Reshaping a minibinder for a Leptospira OmpA-like domain

The starting design is a helical minibinder of 90 residues that rests its third and fourth helices against an OmpA-like domain-containing protein from Leptospira. Every structure and binding outcome here is a computed prediction, and none is measured in an assay.

Target sequence: MVESVVYFQAGESKLEHQQILKLKEWMSPFLNQNLDSVLLVGSADRSGNLAKNRKLVKERIQNIRQVLLSLGIDSQVLQSESLEPIFGRTAEERKLFRSVGIKLSISE

Starting binder: DKKKKIIQLLKKLPKVKDFDDLKDFRDDLIDLLKDFIDDEEDKEELLDVLEEIFDQAVKKIEEKGDKDTLFMYFRMIKNVVKDYIKKEEQ

Binder helix 4 lies across the target's strands, covering Val41, Gly101 and the nearby loop residue Leu83, and reaches target Leu96 and Phe97 on a helix. Helix 3 follows the target loop bearing Ile86 and Arg89. Each trial makes swaps in the baseline, meaning the best binder so far.

Trial 1. Do V49E and F71D make a better or a worse binder? Binder Val49, on helix 3, touches target Glu93 and Phe97. Binder Phe71, on helix 4, nestles among target Glu3, Val41, Gly101, Ile102 and Lys103.

Prediction: A far worse binder, so the baseline stands. The variant cannot be placed reliably on the target. Burying carboxylates where nonpolar groups sat is probably costly, though neither swap is isolated.

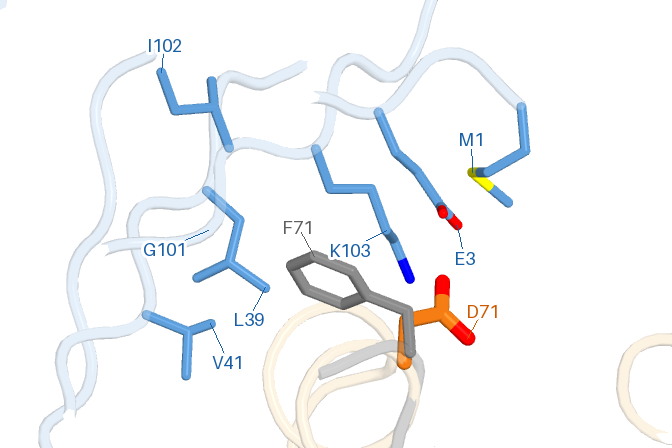
F71D overlaid on the starting pose near target Val41, Gly101 and Lys103, with the old side chain gray, the new orange and target residues blue. Each close-up shows one of several predicted models, with close polar atoms joined by dashes; only those that persist from model to model count as bonds in the text.

Trial 2. Do E52D and R75P hurt binding? Binder Glu52, on helix 3, pairs with target Arg46 and touches Ile86. Binder Arg75, on helix 4, leans on target Val5.

Prediction: Yes, badly, and both are dropped. Asp52 keeps the salt bridge but leaves target Ile86, while Pro75 only grazes target Val5. Proline disrupts helical hydrogen bonding, making it the likelier cause.

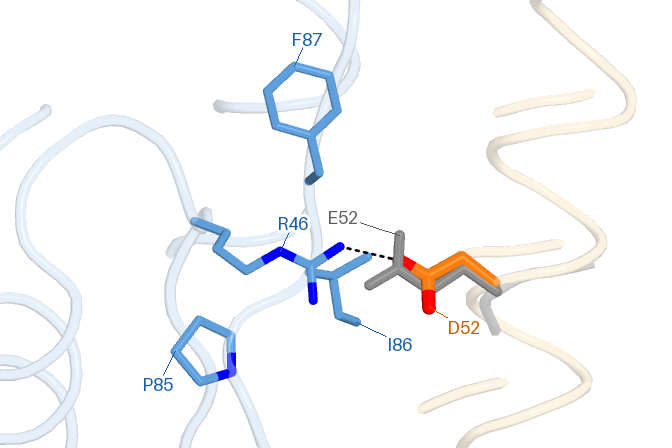
E52D beside target Arg46 and Ile86.

Trial 3. Evaluate V49T: better binder, worse binder, or equivalent? Binder Val49 sits against target Glu93 and Phe97.

Prediction: Better binder, and V49T enters the baseline. Threonine keeps that packing and adds hydrogen bonds to target Arg89 and Glu93, although binder Asp48 loses its salt bridge. A valine-like shape with a hydroxyl appears to suit this border between aromatic and charged surface.

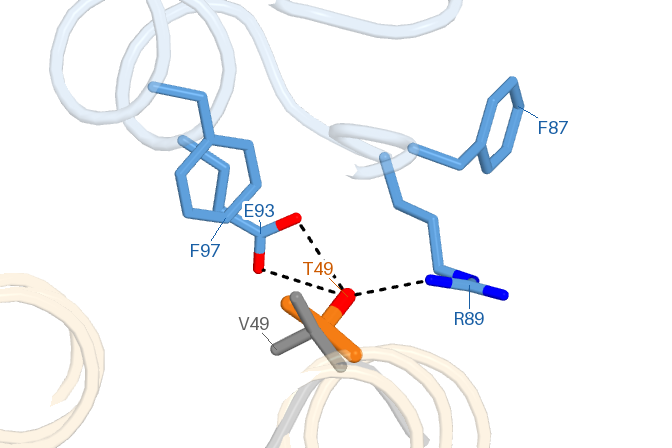
V49T among target Arg89, Glu93 and Phe97.

Trial 4. After E45K and F71L, does the binder bind more or less avidly? Binder Glu45, on helix 3, brushes target Arg89, while binder Phe71 covers the strands around target Val41 and Gly101.

Prediction: Far less avidly, it seems, and neither swap stays. Lys45 lies against the like-charged target Arg89, and Leu71 touches only target Met1 and Lys103. Lost strand coverage and charge repulsion could both contribute.

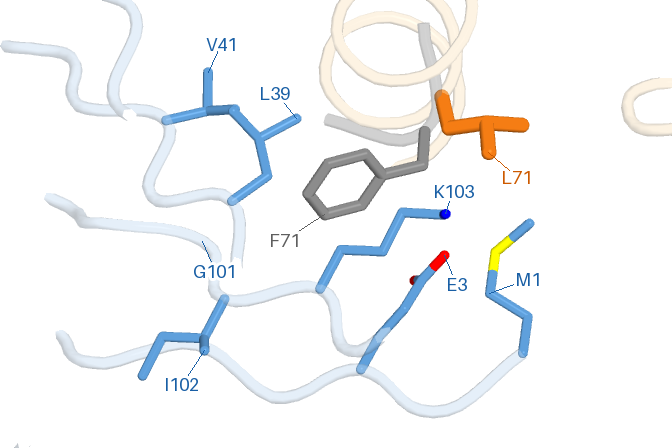
F71L near target Met1, Val41 and Lys103.

Trial 5. Would you expect a better or a worse binder from E52L and I53L? Binder Glu52 now forms salt bridges with target Arg46 and Arg89, touches Ile86 and hydrogen bonds to the Phe87 backbone. Its neighbor Ile53 meets target Phe97.

Prediction: A far worse binder, leaving the baseline unchanged. Leu53 reaches target Ile86 as well as Phe97, but Leu52 merely skims target Phe87. The added packing probably cannot repay the lost polar bonds.

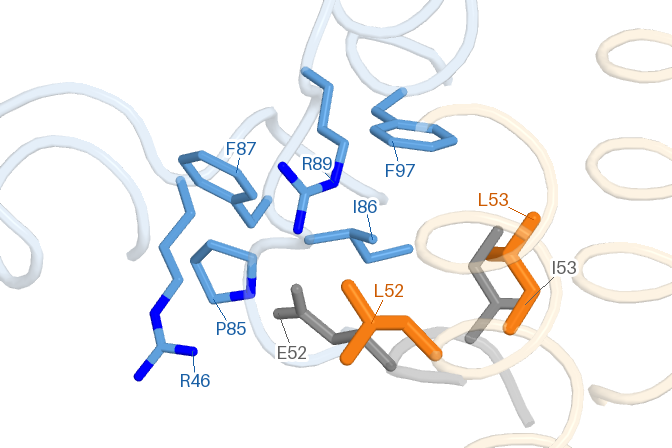
E52L and I53L facing target Arg46, Ile86, Arg89 and Phe97.

Trial 6. Do E52D and N79S hurt binding? Binder Glu52 bridges target Arg46 and Arg89, and binder Asn79, on helix 4, touches target Leu96.

Prediction: No, binding is essentially unchanged, and the baseline stands. Asp52 retains the bridge to target Arg89, and Ser79 still meets target Leu96. Shorter side chains seem sufficient, perhaps helped by new loop contacts from binder Gln56.

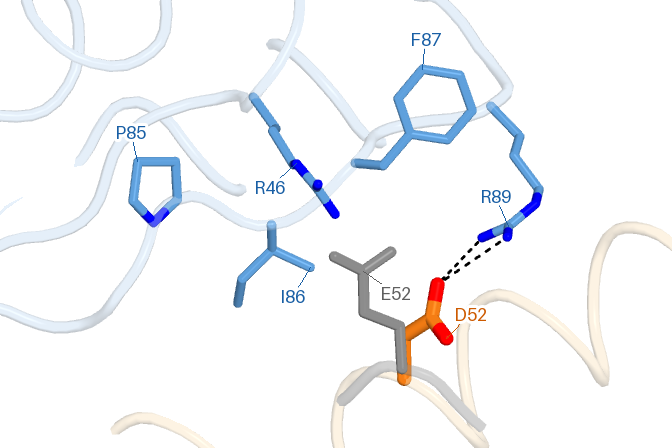
E52D with target Arg46, Phe87 and Arg89.

Trial 7. Evaluate D68N with D83L: better, worse, or equivalent? At opposite ends of helix 4, Asp68 lightly touches target Leu39 and Lys103, and Asp83 just reaches target Glu92 and Leu96.

Prediction: Better, and both are carried forward. Asn68 settles on target Leu39, and the binder's new Leu83 on target Glu92 and Glu93. Binder Tyr84 gains a hydrogen bond to that Glu93. Removing an acid beside glutamates plausibly eases repulsion, but the credit cannot be divided between the swaps.

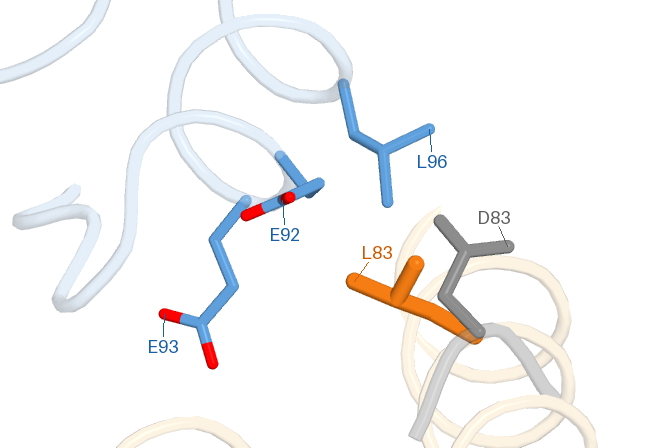
D83L beside target Glu92, Glu93 and Leu96.

Trial 8. After F71Y and Y73F, is binding more or less avid? Binder Phe71 fills the patch around target Leu39, Val41 and Gly101. Binder Tyr73, also on helix 4, rests on target Leu83.

Prediction: Less avid, it seems, so neither is kept. Phe73 preserves its contact. Tyr71 hydrogen bonds to target Glu3 and touches Met1 and Lys103, but leaves the nonpolar patch. Its hydroxyl may draw the ring out of place.

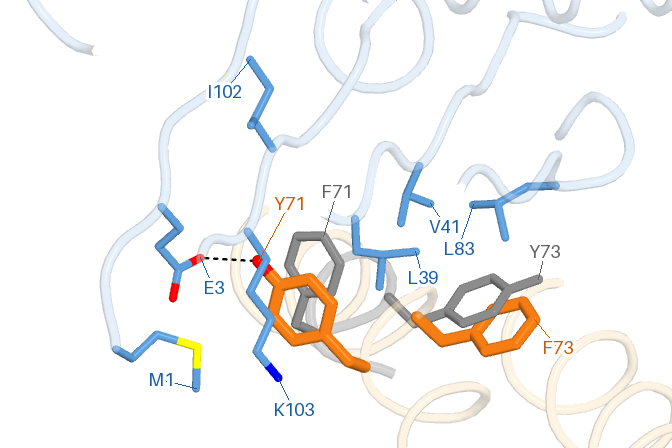
F71Y and Y73F with target Glu3, Val41 and Leu83.

Trial 9. Do L83F and Y84F give a better or a worse binder? Binder Leu83 lies against target Glu92 and Glu93, and binder Tyr84 hydrogen bonds to the latter.

Prediction: A far worse binder, and the baseline holds. Phe83 keeps only target Glu92, while Phe84 hardly reaches target Glu93. The missing hydroxyl, the bulkier residue at 83, or both may be responsible.

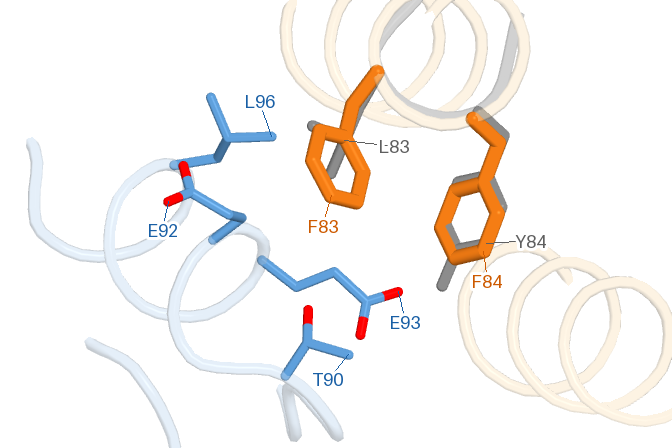
L83F and Y84F near target Glu92 and Glu93.

Trial 10. Does D48E hurt binding? Binder Asp48, on helix 3, touches target Arg89.

Prediction: No, binding is essentially unchanged, and Asp48 stays. The longer glutamate adds a salt bridge to that arginine. It may bring little because binder Glu52 already pairs with the same charge.

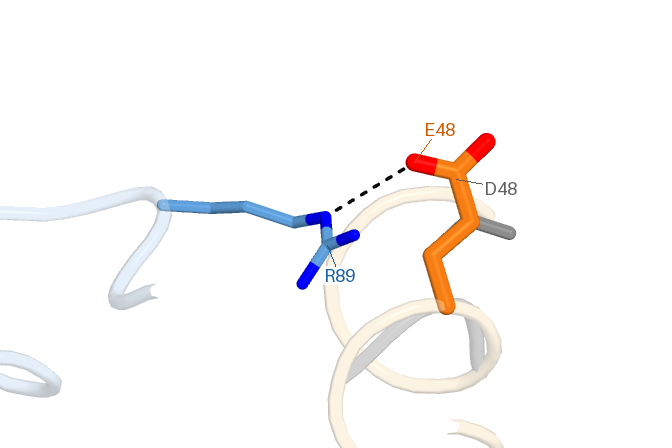
D48E next to target Arg89.

Trial 11. Evaluate F71E: better, worse, or equivalent? The binder's ring spans target Leu39, Val41 and Gly101 through Lys103, along with Glu3.

Prediction: Far worse, so Phe71 remains. Glu71 forms a salt bridge with target Lys103 but gives up the ring's packing, and binder Thr69 and Met72 lose contacts too. This lone swap suggests that a charge pair cannot replace nonpolar coverage here.

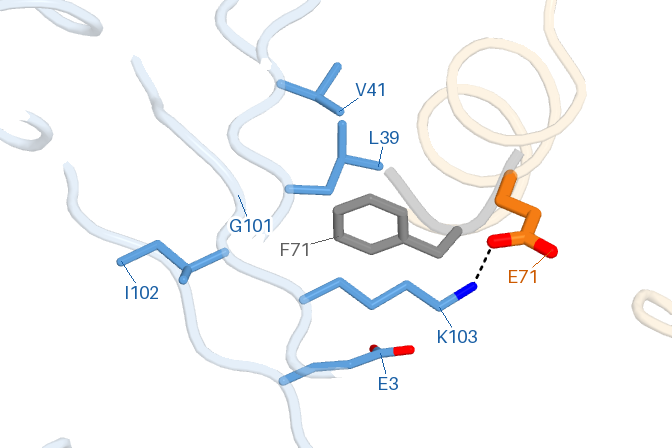
F71E among target Leu39, Val41 and Lys103.

Trial 12. After E45L and E52D, does the binder bind more or less avidly? Binder Glu45 grazes target Arg89, Thr90 and Glu93. Binder Glu52 engages target Arg46, Ile86, Phe87 and Arg89.

Prediction: More avidly, it seems, and both join the baseline. Leu45 lies along target Arg89, while Asp52 keeps just its salt bridge to that residue. Leucine may suit the arginine's hydrocarbon stem, though its effect is not isolated.

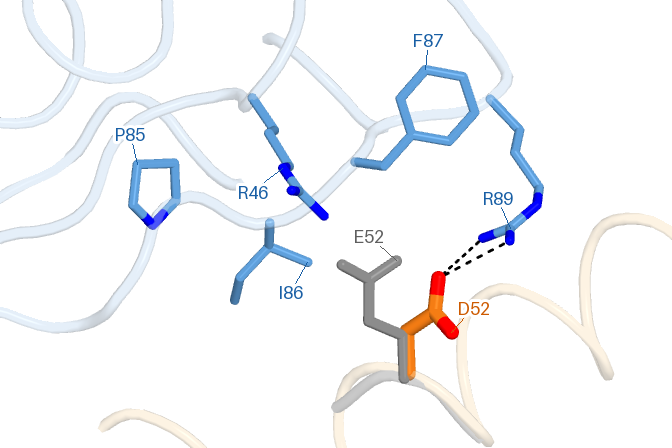
E52D alongside target Arg46, Ile86 and Arg89.

Trial 13. Could you judge whether D48E and I61V make a better or a worse binder? Binder Asp48 touches target Arg89, whereas Ile61, late in helix 3, has no lasting target contact.

Prediction: Neither; it stays comparable, and the baseline is kept. Glu48 again bridges to target Arg89, and Val61 remains outside the interface. The extra charge pair again looks redundant.

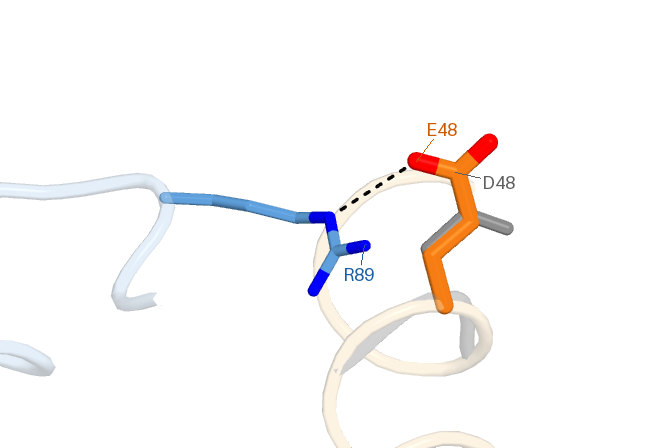
D48E facing target Arg89.

Trial 14. Do D48E and Y73R hurt binding? Binder Asp48 meets target Arg89, and binder Tyr73 meets target Leu83.

Prediction: Yes, they hurt, and both are dropped. Glu48 makes its salt bridge and Arg73 still touches target Leu83, but binder Thr69 loses that leucine. Since D48E looks neutral in earlier trials, suspicion falls on Arg73 in these surroundings.

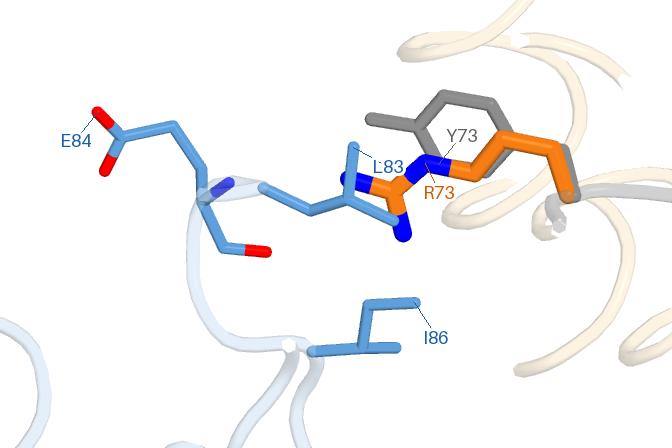
Y73R near target Leu83, Glu84 and Ile86.

Trial 15. Evaluate N68E with M72L: better, worse, or equivalent? Binder Asn68 touches target Leu39. Binder Met72, on helix 4, stretches over target Val41, Leu83 and Ser99 through Gly101.

Prediction: Equivalent, so neither is adopted. Glu68 trades its packing for a salt bridge with target Lys103, and Leu72 covers target Val5, Val41 and Leu83. The exchanged contacts seem roughly to balance.

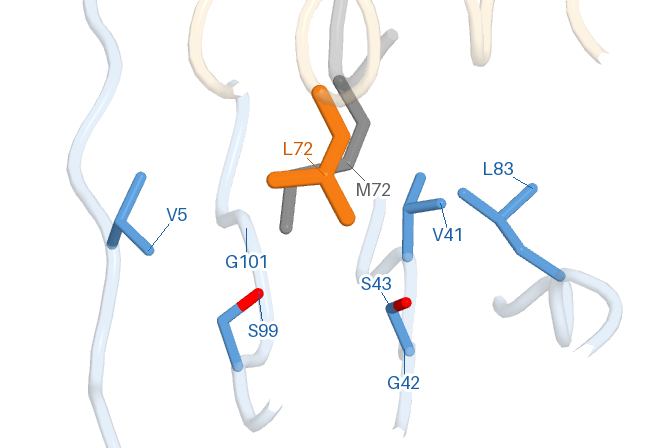
M72L among target Val5, Val41 and Leu83.

Trial 16. After Y73R and M76Q, is binding more or less avid? Binder Tyr73 rests on target Leu83, and Met76, a helical turn along, contacts target Leu83, Ile86 and Phe97.

Prediction: Apparently neither, and the baseline stands. Arg73 keeps its contact and hydrogen bonds to the target's Glu84 backbone. Gln76 retains target Phe97 and hydrogen bonds to Ser43. These bonds may offset lost contacts, so the effect of Arg73 seems to depend on its neighbors.

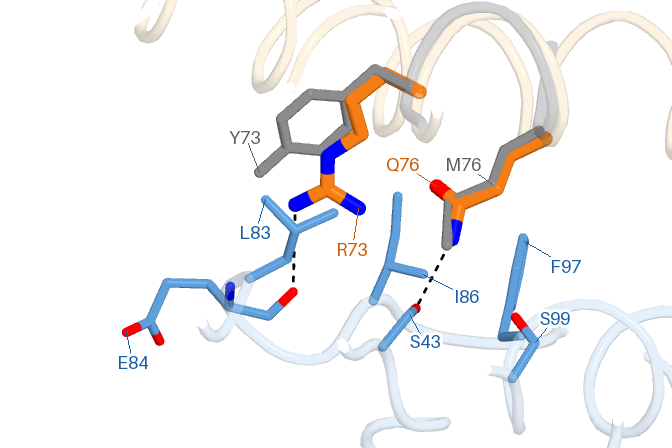
M76Q and Y73R with target Ser43, Glu84 and Phe97.

Trial 17. Do E63N and M76Q yield a better or a worse binder? Binder Glu63 sits in a loop without a steady target partner, while binder Met76 covers target Leu83, Ile86 and Phe97.

Prediction: Neither; it stays comparable, and the swaps are set aside. Asn63 finds no partner either. Gln76 again touches target Phe97 and bonds to Ser43, which plausibly compensates for reduced nonpolar contact.

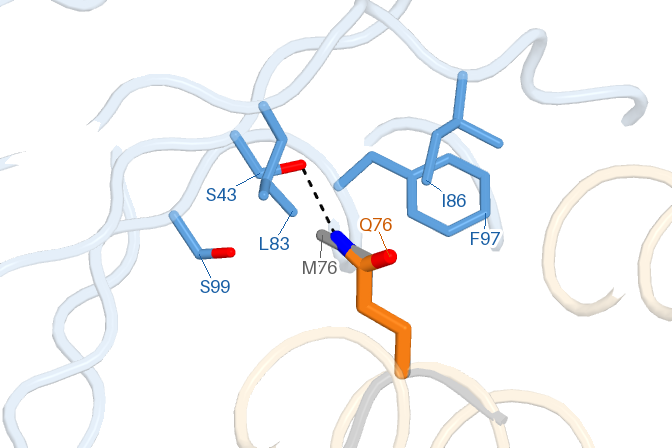
M76Q near target Ser43, Ile86 and Phe97.

Trial 18. Does M72L alone hurt binding? Binder Met72 lies over target Val41, Leu83 and Ser99 through Gly101.

Prediction: No, binding is essentially unchanged, and Met72 stays. Leucine keeps target Val41 and Leu83 and exchanges the rest for Val5. Either nonpolar side chain appears to fill this space adequately.

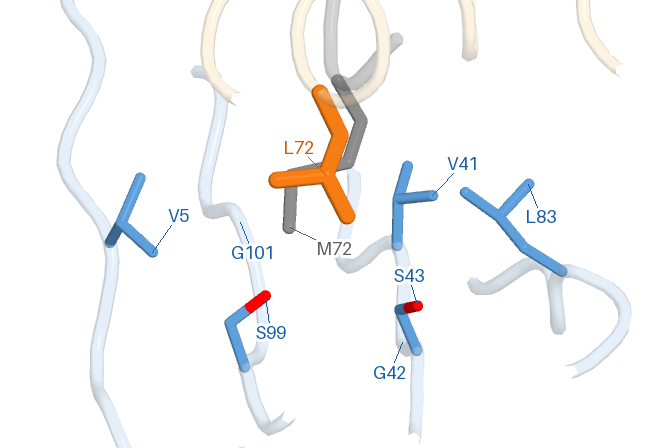
M72L beside target Val5, Val41 and Gly101.

Trial 19. Evaluate M72L with R75I: better, worse, or equivalent? Binder Met72 covers the patch around target Val41, and binder Arg75 pairs with target Glu3 while leaning on Val5.

Prediction: Equivalent, and the baseline is retained. Leu72 holds target Val41 and Leu83, and Ile75 keeps target Val5 without the salt bridge. That bridge looks dispensable, which fits a backbone problem with the earlier proline.

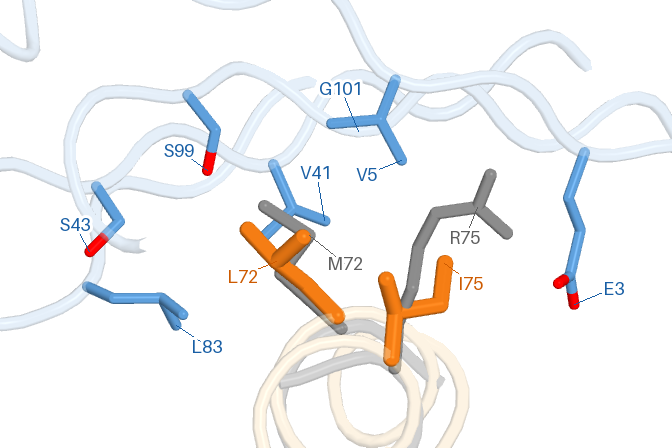
M72L and R75I with target Glu3, Val5 and Val41.

The best design overall comes from trial 12 and carries E45L, V49T, E52D, D68N and D83L. It is predicted to bind far better than the start, with a confidently modelled interface.

Final binder: DKKKKIIQLLKKLPKVKDFDDLKDFRDDLIDLLKDFIDDEEDKELLLDTLEDIFDQAVKKIEEKGDKNTLFMYFRMIKNVVKLYIKKEEQ

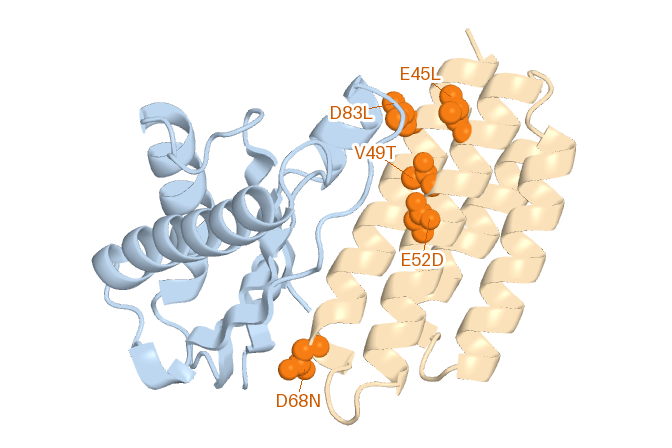
The final complex, with the target pale blue, the binder pale orange and side chains that differ from the start as orange spheres.

The predictions favor a nonpolar face on binder helix 4 against the target's strands. Binder position 71 wants phenylalanine over target Leu39, Val41 and Gly101, and every variant replacing it fares worse. Its neighbors are more tolerant: 72 accepts methionine or leucine, 75 arginine or isoleucine, and 76 methionine or a glutamine that reaches target Ser43.

Around target Arg89, Glu93 and Phe97, the predictions favor packing mixed with well-placed polar groups. Threonine at binder position 49 is the one gain traced to a single swap. Leucine at 45 with aspartate at 52, and asparagine at 68 with leucine at 83, are favored as pairs. An acid at 52 and the hydrogen-bonding tyrosine at 84 look worth keeping.

The same predictions argue against charge at binder position 71 and, less directly, against an acid at 49, lysine at 45, a bulky ring at 83 and proline within helix 4. Extra salt bridges from 48 or 68 bring no evident computed gain, so a new contact is best weighed against whatever it displaces or duplicates.